Minibinder variants against a Pseudoalteromonas transcriptional antiterminator

A helical phenylalanine, flanked by a leucine and a histidine, marked the binding site on the target, a transcriptional antiterminator from Pseudoalteromonas. The structures and effects on binding described here came from computation and should be read as plausible guesses, since none was measured.

Target, possibly a single domain of the protein: MISCSDYDYFEIVCLFHYPVTIELSSGEQRSGVALDLCRDTHKNECLKLSVGDQTSLVQLTQITKLTINTSNPHFSEKLFS

Starting 72-residue binder: QREELREEFERLNRKFKRMAKYIKEAPSSEKIEFAREAVNIFIEDLEESYKKGKIDAEKFNLFYQGALELIQ

Folding the sequences together gives this model.
């Protein structure tokens, strides 16, 4: 369940295209550039993440931790669980 | 197709509104630099959408002018 305040953290990383590491509810981690918030074919809200030359969509509800991998004035790390 | 075009417009509009809110509420000490950076990134996204045919020229111009007004 994504609160309005939690959603803002995802908006910031996408607004600035920050390099991030996310941790999923499965325990899996992925790193890449946060590009956008969009919806998959089932209308679930997703983070669009650029990894190398590929992009992937990760459902926001599956993300338990968001880390910005660069020095910035906004935040370094946020837990969502 | 039409649903895809509508979804792209909604995506860009939502991103624009978040950018506008950020710029309006940002602390003045770093506001100009972050505002310019945010607008540049939005314009690159906007240009890609136009190049891919996901928005028409009228919508492109509205977003472009709106973004420039945020950093006037």
């Amino acid at each position: 369940m994504i609160s309005c305040s939690d959603y803002d953290y995802f908006e910031i990383v996408c607004l600035f295209h920050y390099p991030v590491t996310i941790e999923l509810s499965s325990g899996e981690q992925r790193s890449g550039v946060a590009l956008d918030l969009c919806r998959d074919t089932h209308k679930n809200e997703c983070l669009k993440l650029s990894v190398g030359d590929q992009t992937s969509l990760v459902q926001l509800t599956q993300i338990t931790k968001l880390t910005i991998n660069t020095s910035n004035p906004h935040f370094s790390e946020k837990l969502f669980s | 197709q039409r649903e895809e075009l509508r979804e792209e417009f909604e995506r860009l509009n939502r991103k624009f509104k978040r950018m506008a809110k950020y710029i309006k509420e940002a602390p003045s000490s770093e506001k100009i630099e972050f505002a310019r950076e945010a607008v540049n990134i939005f314009i690159e996204d906007l240009e890609e959408s136009y190049k891919k045919g996901k928005i028409d020229a009228e919508k492109f111009n509205l977003f472009y002018q709106g973004a420039l007004e945020l950093i006037q």

In the starting design, the first baseline, binder Y22, F34, E37, A38 and I41 surrounded target F16, while binder M19, Y22 and A38 lay against target L15. Binder R11 and R18 formed salt bridges with target D36 and E11, respectively. Every change below was made in the binder.

1. The predicted affinity of Y22I+E37M came out behind the baseline. Y22, on binder helix 1, had rested against target L15, F16 and H74 and hydrogen-bonded to H74, while E37, on helix 2, had touched F16. The variant could not be placed reliably. Losing the ring and hydroxyl was a plausible cause, though the two changes were not separated.

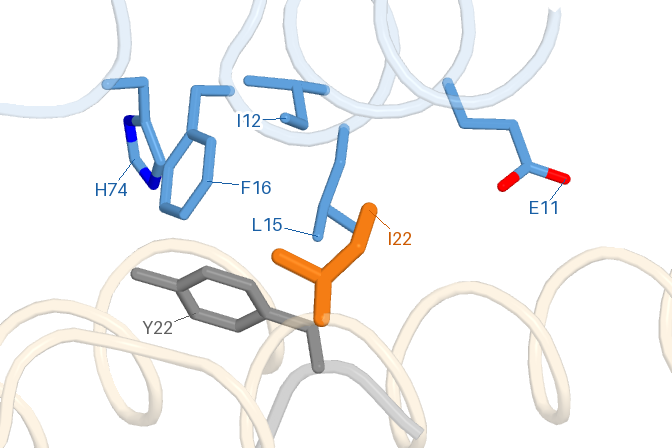
Y22I near target L15, F16 and H74, with the old side chain gray, the new one orange and target residues blue. The close-ups each come from a single predicted structure, whose polar contacts are dashed; some don't hold up in repeat predictions, and the text doesn't count them.

2. Under I41N, modelled affinity went down. The helix 2 isoleucine had covered target F16 and H17, and without it no convincing complex emerged. A polar amide probably made a poor partner for those rings.

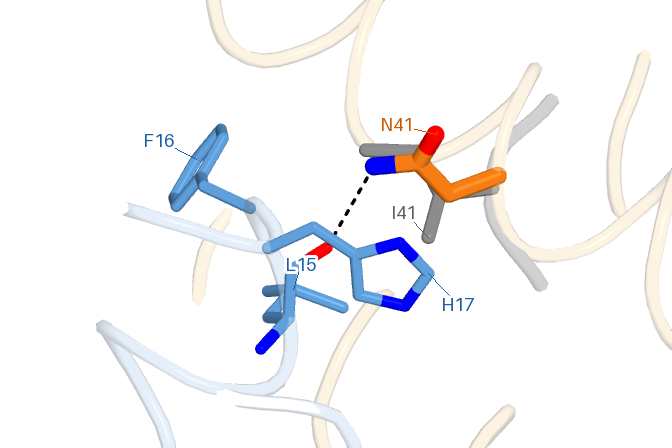
I41N beside target L15, F16 and H17.

3. R18H was predicted to be unfavorable for binding. The helix 1 arginine had lain along target E11 and paired with its charge. The variant's placement was uncertain, and histidine, shorter and mostly neutral, presumably could not keep the salt bridge.

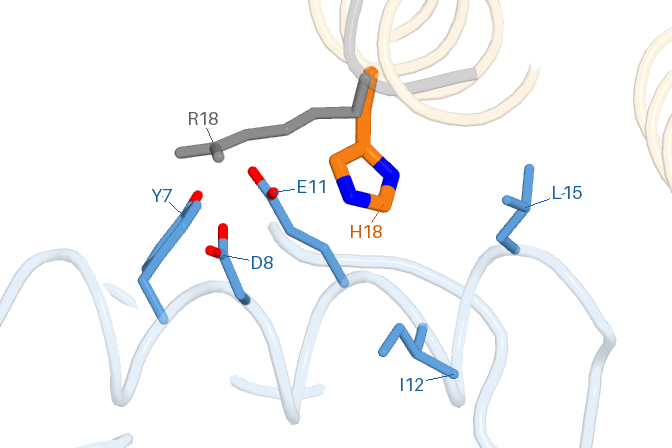
R18H with target Y7, D8, E11, I12 and L15.

4. Once M19I+A38W was introduced, the design became a weaker binder in the model. Binder M19 (helix 1) had touched target L15, and binder A38 (helix 2) both L15 and F16. No dependable arrangement was found. Tryptophan may have been too large for the alanine's space, although the branched isoleucine could also have contributed.

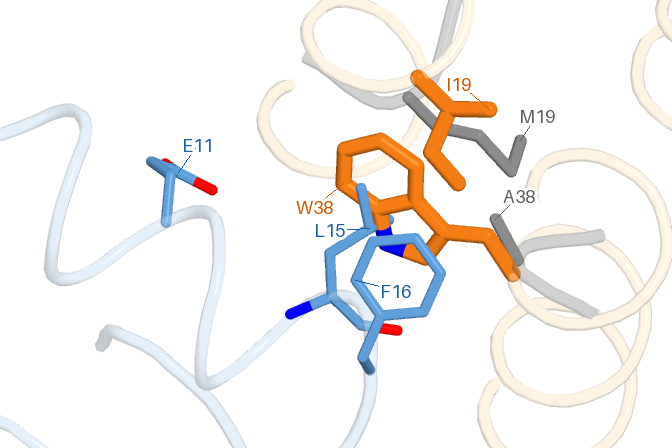
M19I+A38W laid onto the baseline's pose, near target E11, L15 and F16.

5. E7K+K15D weakened computed binding. On binder helix 1, E7 had made no lasting contact, and K15 had only grazed target H17, L35 and D36. The variant's binding mode was unresolved, but an aspartate near target D36 could have been repelled.

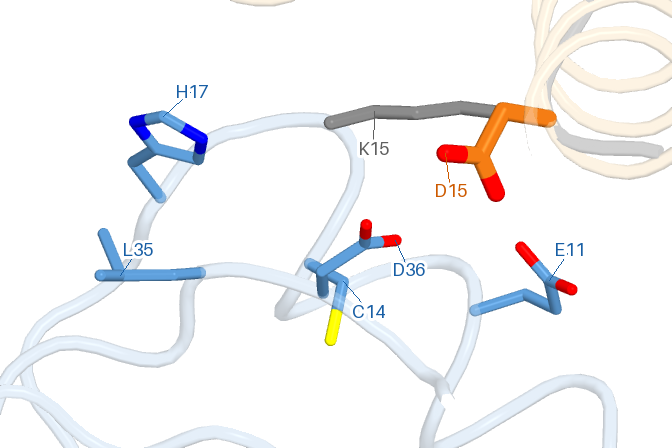
K15D superimposed on the baseline's pose, near target H17, L35 and D36.

6. E7Y+R14W came out about even with the baseline in predicted affinity and was not kept. Binder R14 had brushed target L37 and C38, and neither new helix 1 aromatic found a steady partner. Binder K15 gained a hydrogen bond to the backbone of target L35, without evident net benefit.

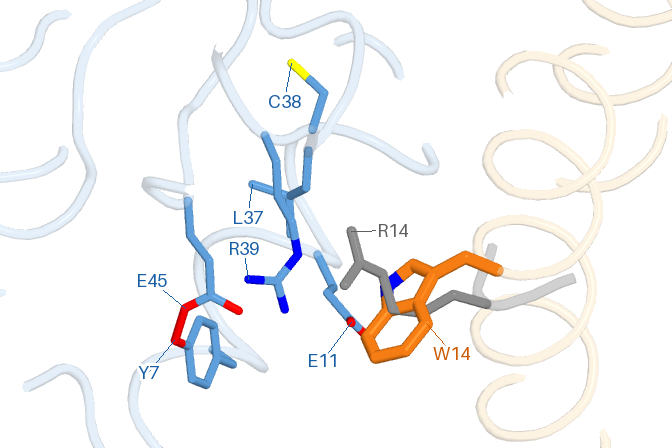
R14W with target Y7, L37, C38 and R39.

7. With A38N, expected affinity fell. The alanine had sat against target L15 and F16, and the variant had no trustworthy docked position. A larger, polar group probably fitted badly against this hydrophobic pair.

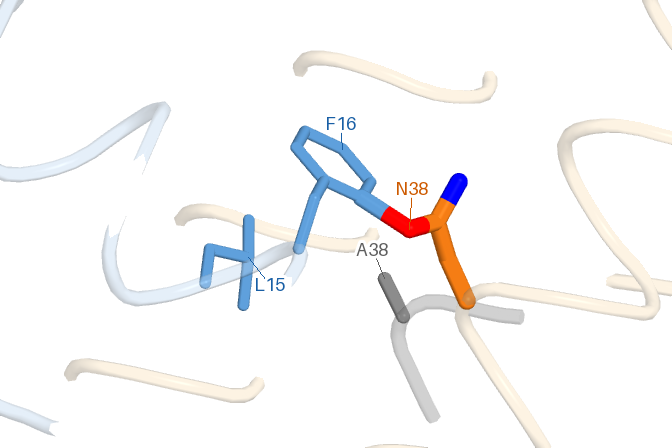
A38N beside target L15 and F16.

8. R14F+Y22R was unfavorable for modelled binding, and the complex was poorly defined. Binder R14 had been marginal to the interface, so suspicion fell on position 22, where a flexible cation replaced the ring that had met target L15, F16 and H74.

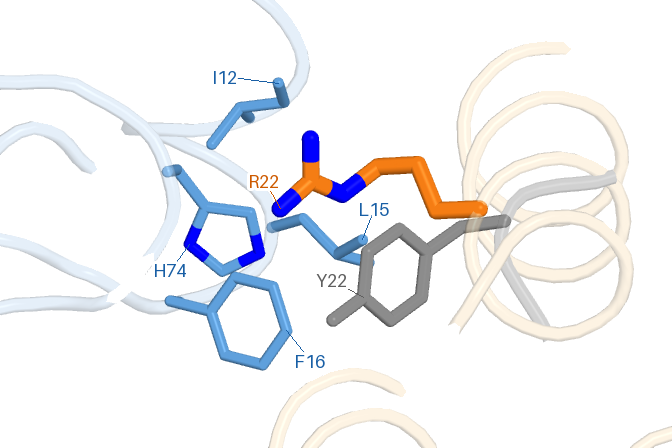
Y22R overlaid on the baseline's pose, with target I12, L15, F16 and H74.

9. With R14Y+Y22V in place, the design was predicted to bind more weakly. Its contacts could not be assigned reliably. Valine lacked the tyrosine's reach and its hydrogen bond to target H74, suggesting that hydrophobicity alone was insufficient, though position 22 had changed in company again.

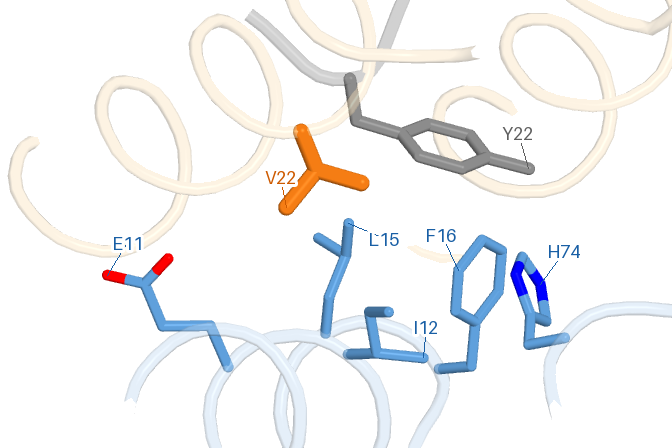
Y22V near target I12, L15, F16 and H74.

10. The computed effect of A26L+I41N was to weaken binding, leaving no well-defined complex. Binder A26, in a loop, had no stable target contact. I41N had already done poorly alone, so losing the isoleucine against target F16 and H17 seemed explanation enough.

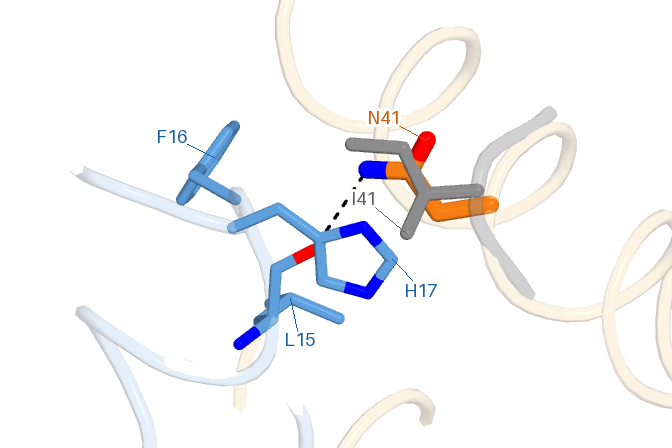
I41N with target L15, F16 and H17.

11. The predicted affinity of K15R+E30W came out ahead, and this variant became the baseline. Where the helix 1 lysine had only skimmed the target, arginine hydrogen-bonded to the backbone of target C14 and L15, and both bonded to and leaned on H17. Its guanidinium could donate to several acceptors at once. On helix 2, E30 had scarcely reached target P73, whereas W30 rested on target H74. Either change, or both, could have supplied the gain.

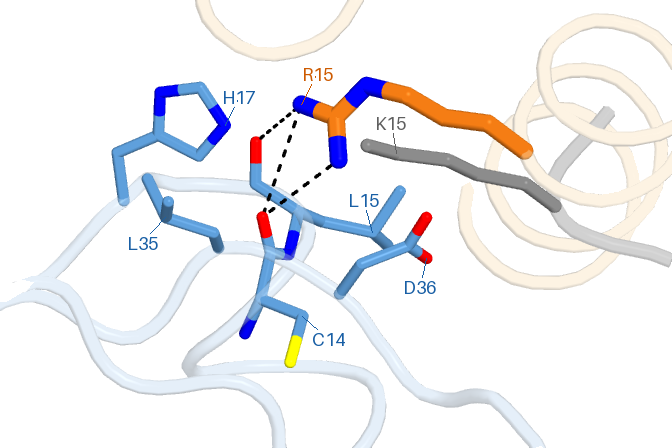
K15R among target C14, L15, H17, L35 and D36.

12. Under F34L, predicted affinity rose sharply, and the change was carried forward. This helix 2 position touched target P73 both before and after, so the local contact did not explain the gain. Elsewhere, binder R11 settled against target D36 and binder R15 bonded to the backbone of target L35, although binder D45 came close to the like-charged D36. The smaller leucine may have let the whole binder seat better.

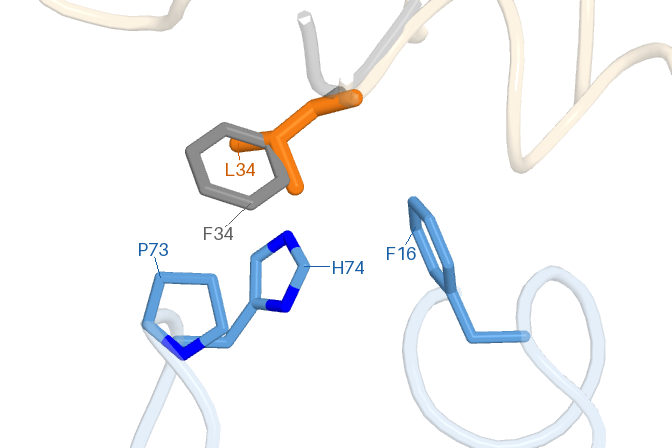
F34L beside target F16, P73 and H74.

13. Y22F+A38V was strongly unfavorable in the prediction. Binder F22 contacted target L15, F16 and H74 but had no hydroxyl to bond with H74. Binder V38 touched target L15 as well as F16, while binder R11 no longer lay against target D36. The missing bond, a shift forced by the bulkier valine, or both could have been responsible.

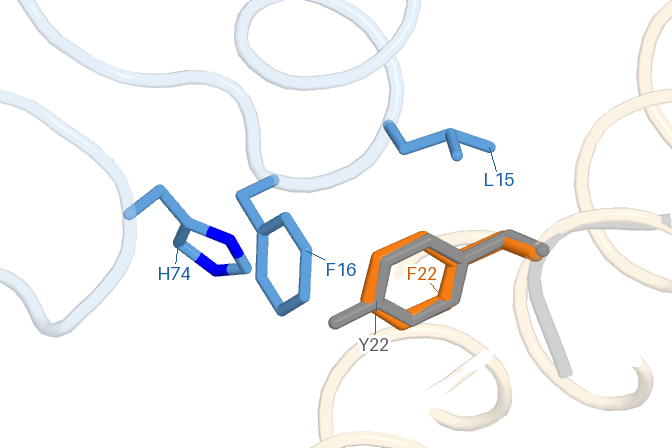
Y22F with target L15, F16 and H74.

14. Once Y22V+A38V was introduced, the design became a far weaker binder in the model. Binder V22 touched target I12 and L15, giving up F16 and the bond to H74, and binder V38 again added target L15. Binder R15 and R18 gained contacts, including an R15 salt bridge to target D36, which apparently did not compensate. Like the previous variant, this one both removed the hydroxyl and enlarged position 38.

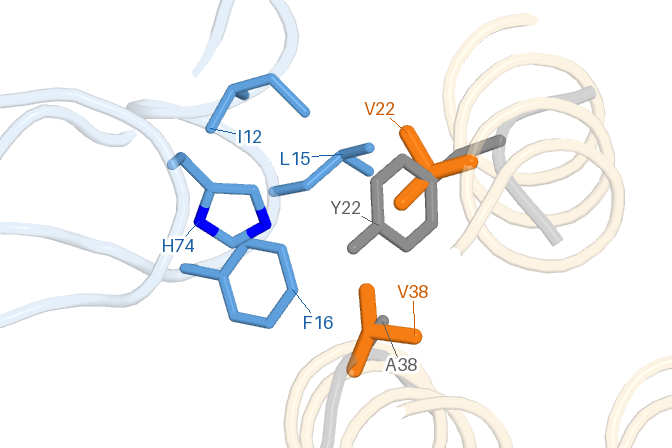
Y22V+A38V near target I12, L15, F16 and H74.

15. R18K+K21S, both on helix 1, weakened predicted binding. In this baseline, binder R18 had lain against target E11 and L37, formed salt bridges with E11 and D36, and hydrogen-bonded to Y7 and the L37 backbone. Lysine kept only the E11 interactions, suggesting that charge alone could not replace arginine. Serine also gave up binder K21's faint contacts with target D8 and E11.

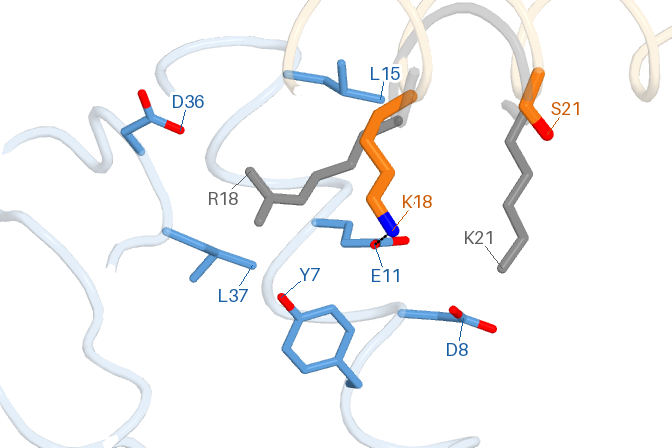
R18K+K21S with target Y7, D8, E11, D36 and L37.

16. The modelled affinity of R15N+I41M came out far behind the baseline. Binder M41 preserved the contacts with target F16 and H17, but the short N15 lost the arginine's bonds to the backbone of target C14, L15 and L35. Binder R11 also let go of target D36, which paired with binder R14 instead. The lost backbone bonds were the likelier cause.

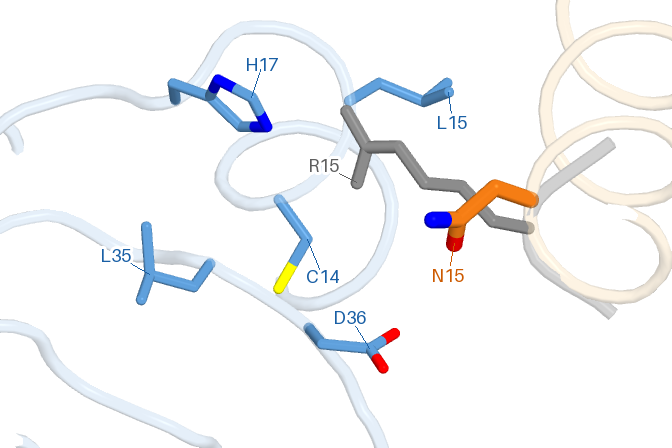
R15N among target C14, L15, H17, L35 and D36.

17. Under R15L+I41Y, computed affinity dropped steeply. The binder's new leucine touched target L15, but its side chain could offer no hydrogen bonds, and binder Y41 kept target F16 while losing H17. Target D36 again switched from binder R11 to R14. Extra packing by binder L34 and A38 evidently did not offset these losses.

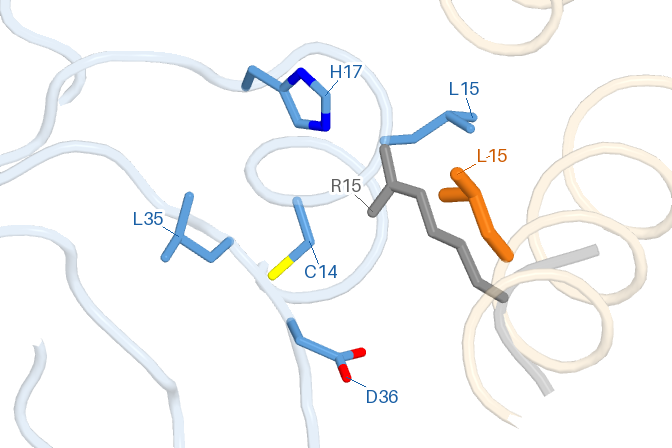
R15L with target C14, L15, H17, L35 and D36.

18. R14N+A26L was favorable for predicted binding and became the baseline. Neither N14, on helix 1, nor L26, in the loop, contacted the target steadily, and R14's light touch on target L37 and C38 was gone. Target D36 gained a salt bridge with binder R15 and lost one with binder R18. The benefit was presumably indirect and could not be assigned to either change.

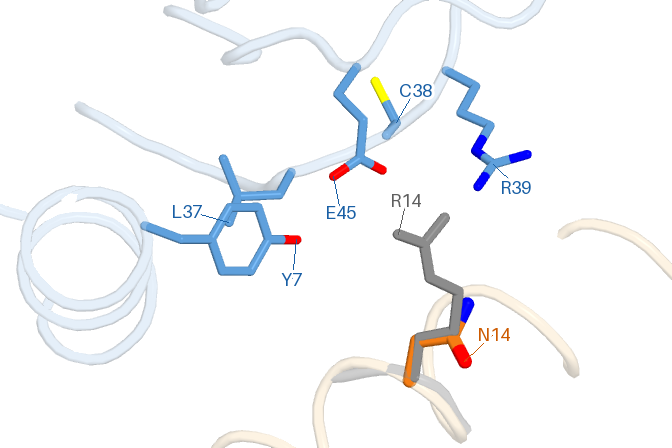
R14N near target Y7, L37, C38, R39 and E45.

19. With L34E+A67I, the design was expected to be a much weaker binder. Binder L34 had loosely bordered target F16, P73 and H74. Glutamate hydrogen-bonded to H74, but binder Y22 lost its packing against that histidine. Position 67, on helix 3, had no steady contact before or after. Placing a charge beside the hydrophobic patch may have cost more than the new bond returned.

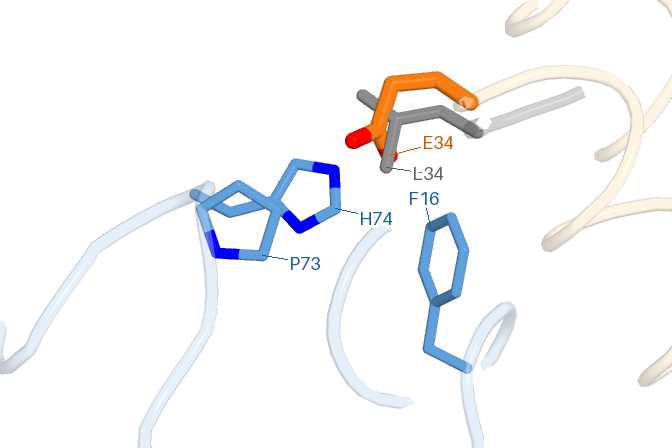
L34E beside target F16, P73 and H74.

The best design was variant 18, carrying R14N+K15R+A26L+E30W+F34L. It was predicted to bind far better than the start, with a confidently modelled interface.

Final sequence: QREELREEFERLNNRFKRMAKYIKELPSSWKIELAREAVNIFIEDLEESYKKGKIDAEKFNLFYQGALELIQ

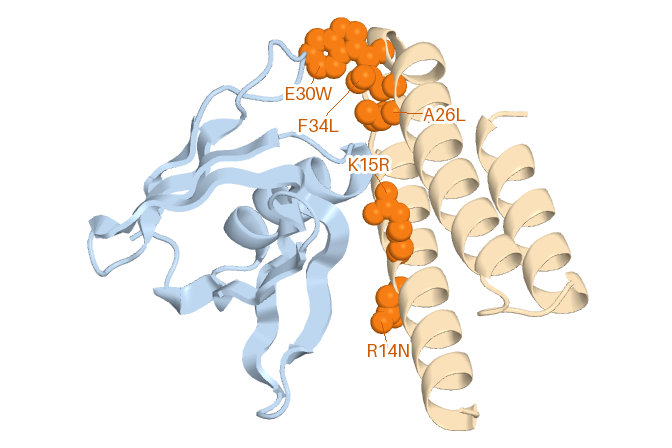
The final complex, with the target pale blue, the binder pale orange and side chains that differ from the start as orange spheres.

The predictions favored a close, largely nonpolar fit around target L15 and F16. On the binder, that meant tyrosine at 22, whose ring covered the patch and whose hydroxyl could bond to target H74, a small alanine at 38, and isoleucine at 41 against target F16 and H17. Binder E37 also lined F16. Leucine was much preferred to phenylalanine at 34, the only gain traced to a single change.

Beside that patch, the predictions favored positive side chains along binder helix 1. Arginine at 15 bonded to the target's backbone at C14, L15 and L35, as well as to H17 and D36. Binder R11 paired with target D36, binder R18 lay against target E11 and L37, and binder K21 paired with target D8 and E11.

The predictions disfavored asparagine at binder 38 or 41 and histidine at 18. On the less certain evidence of paired changes, they also argued against replacing Y22 or R15, putting lysine at 18, enlarging position 38, or placing an acid at 15 or 34.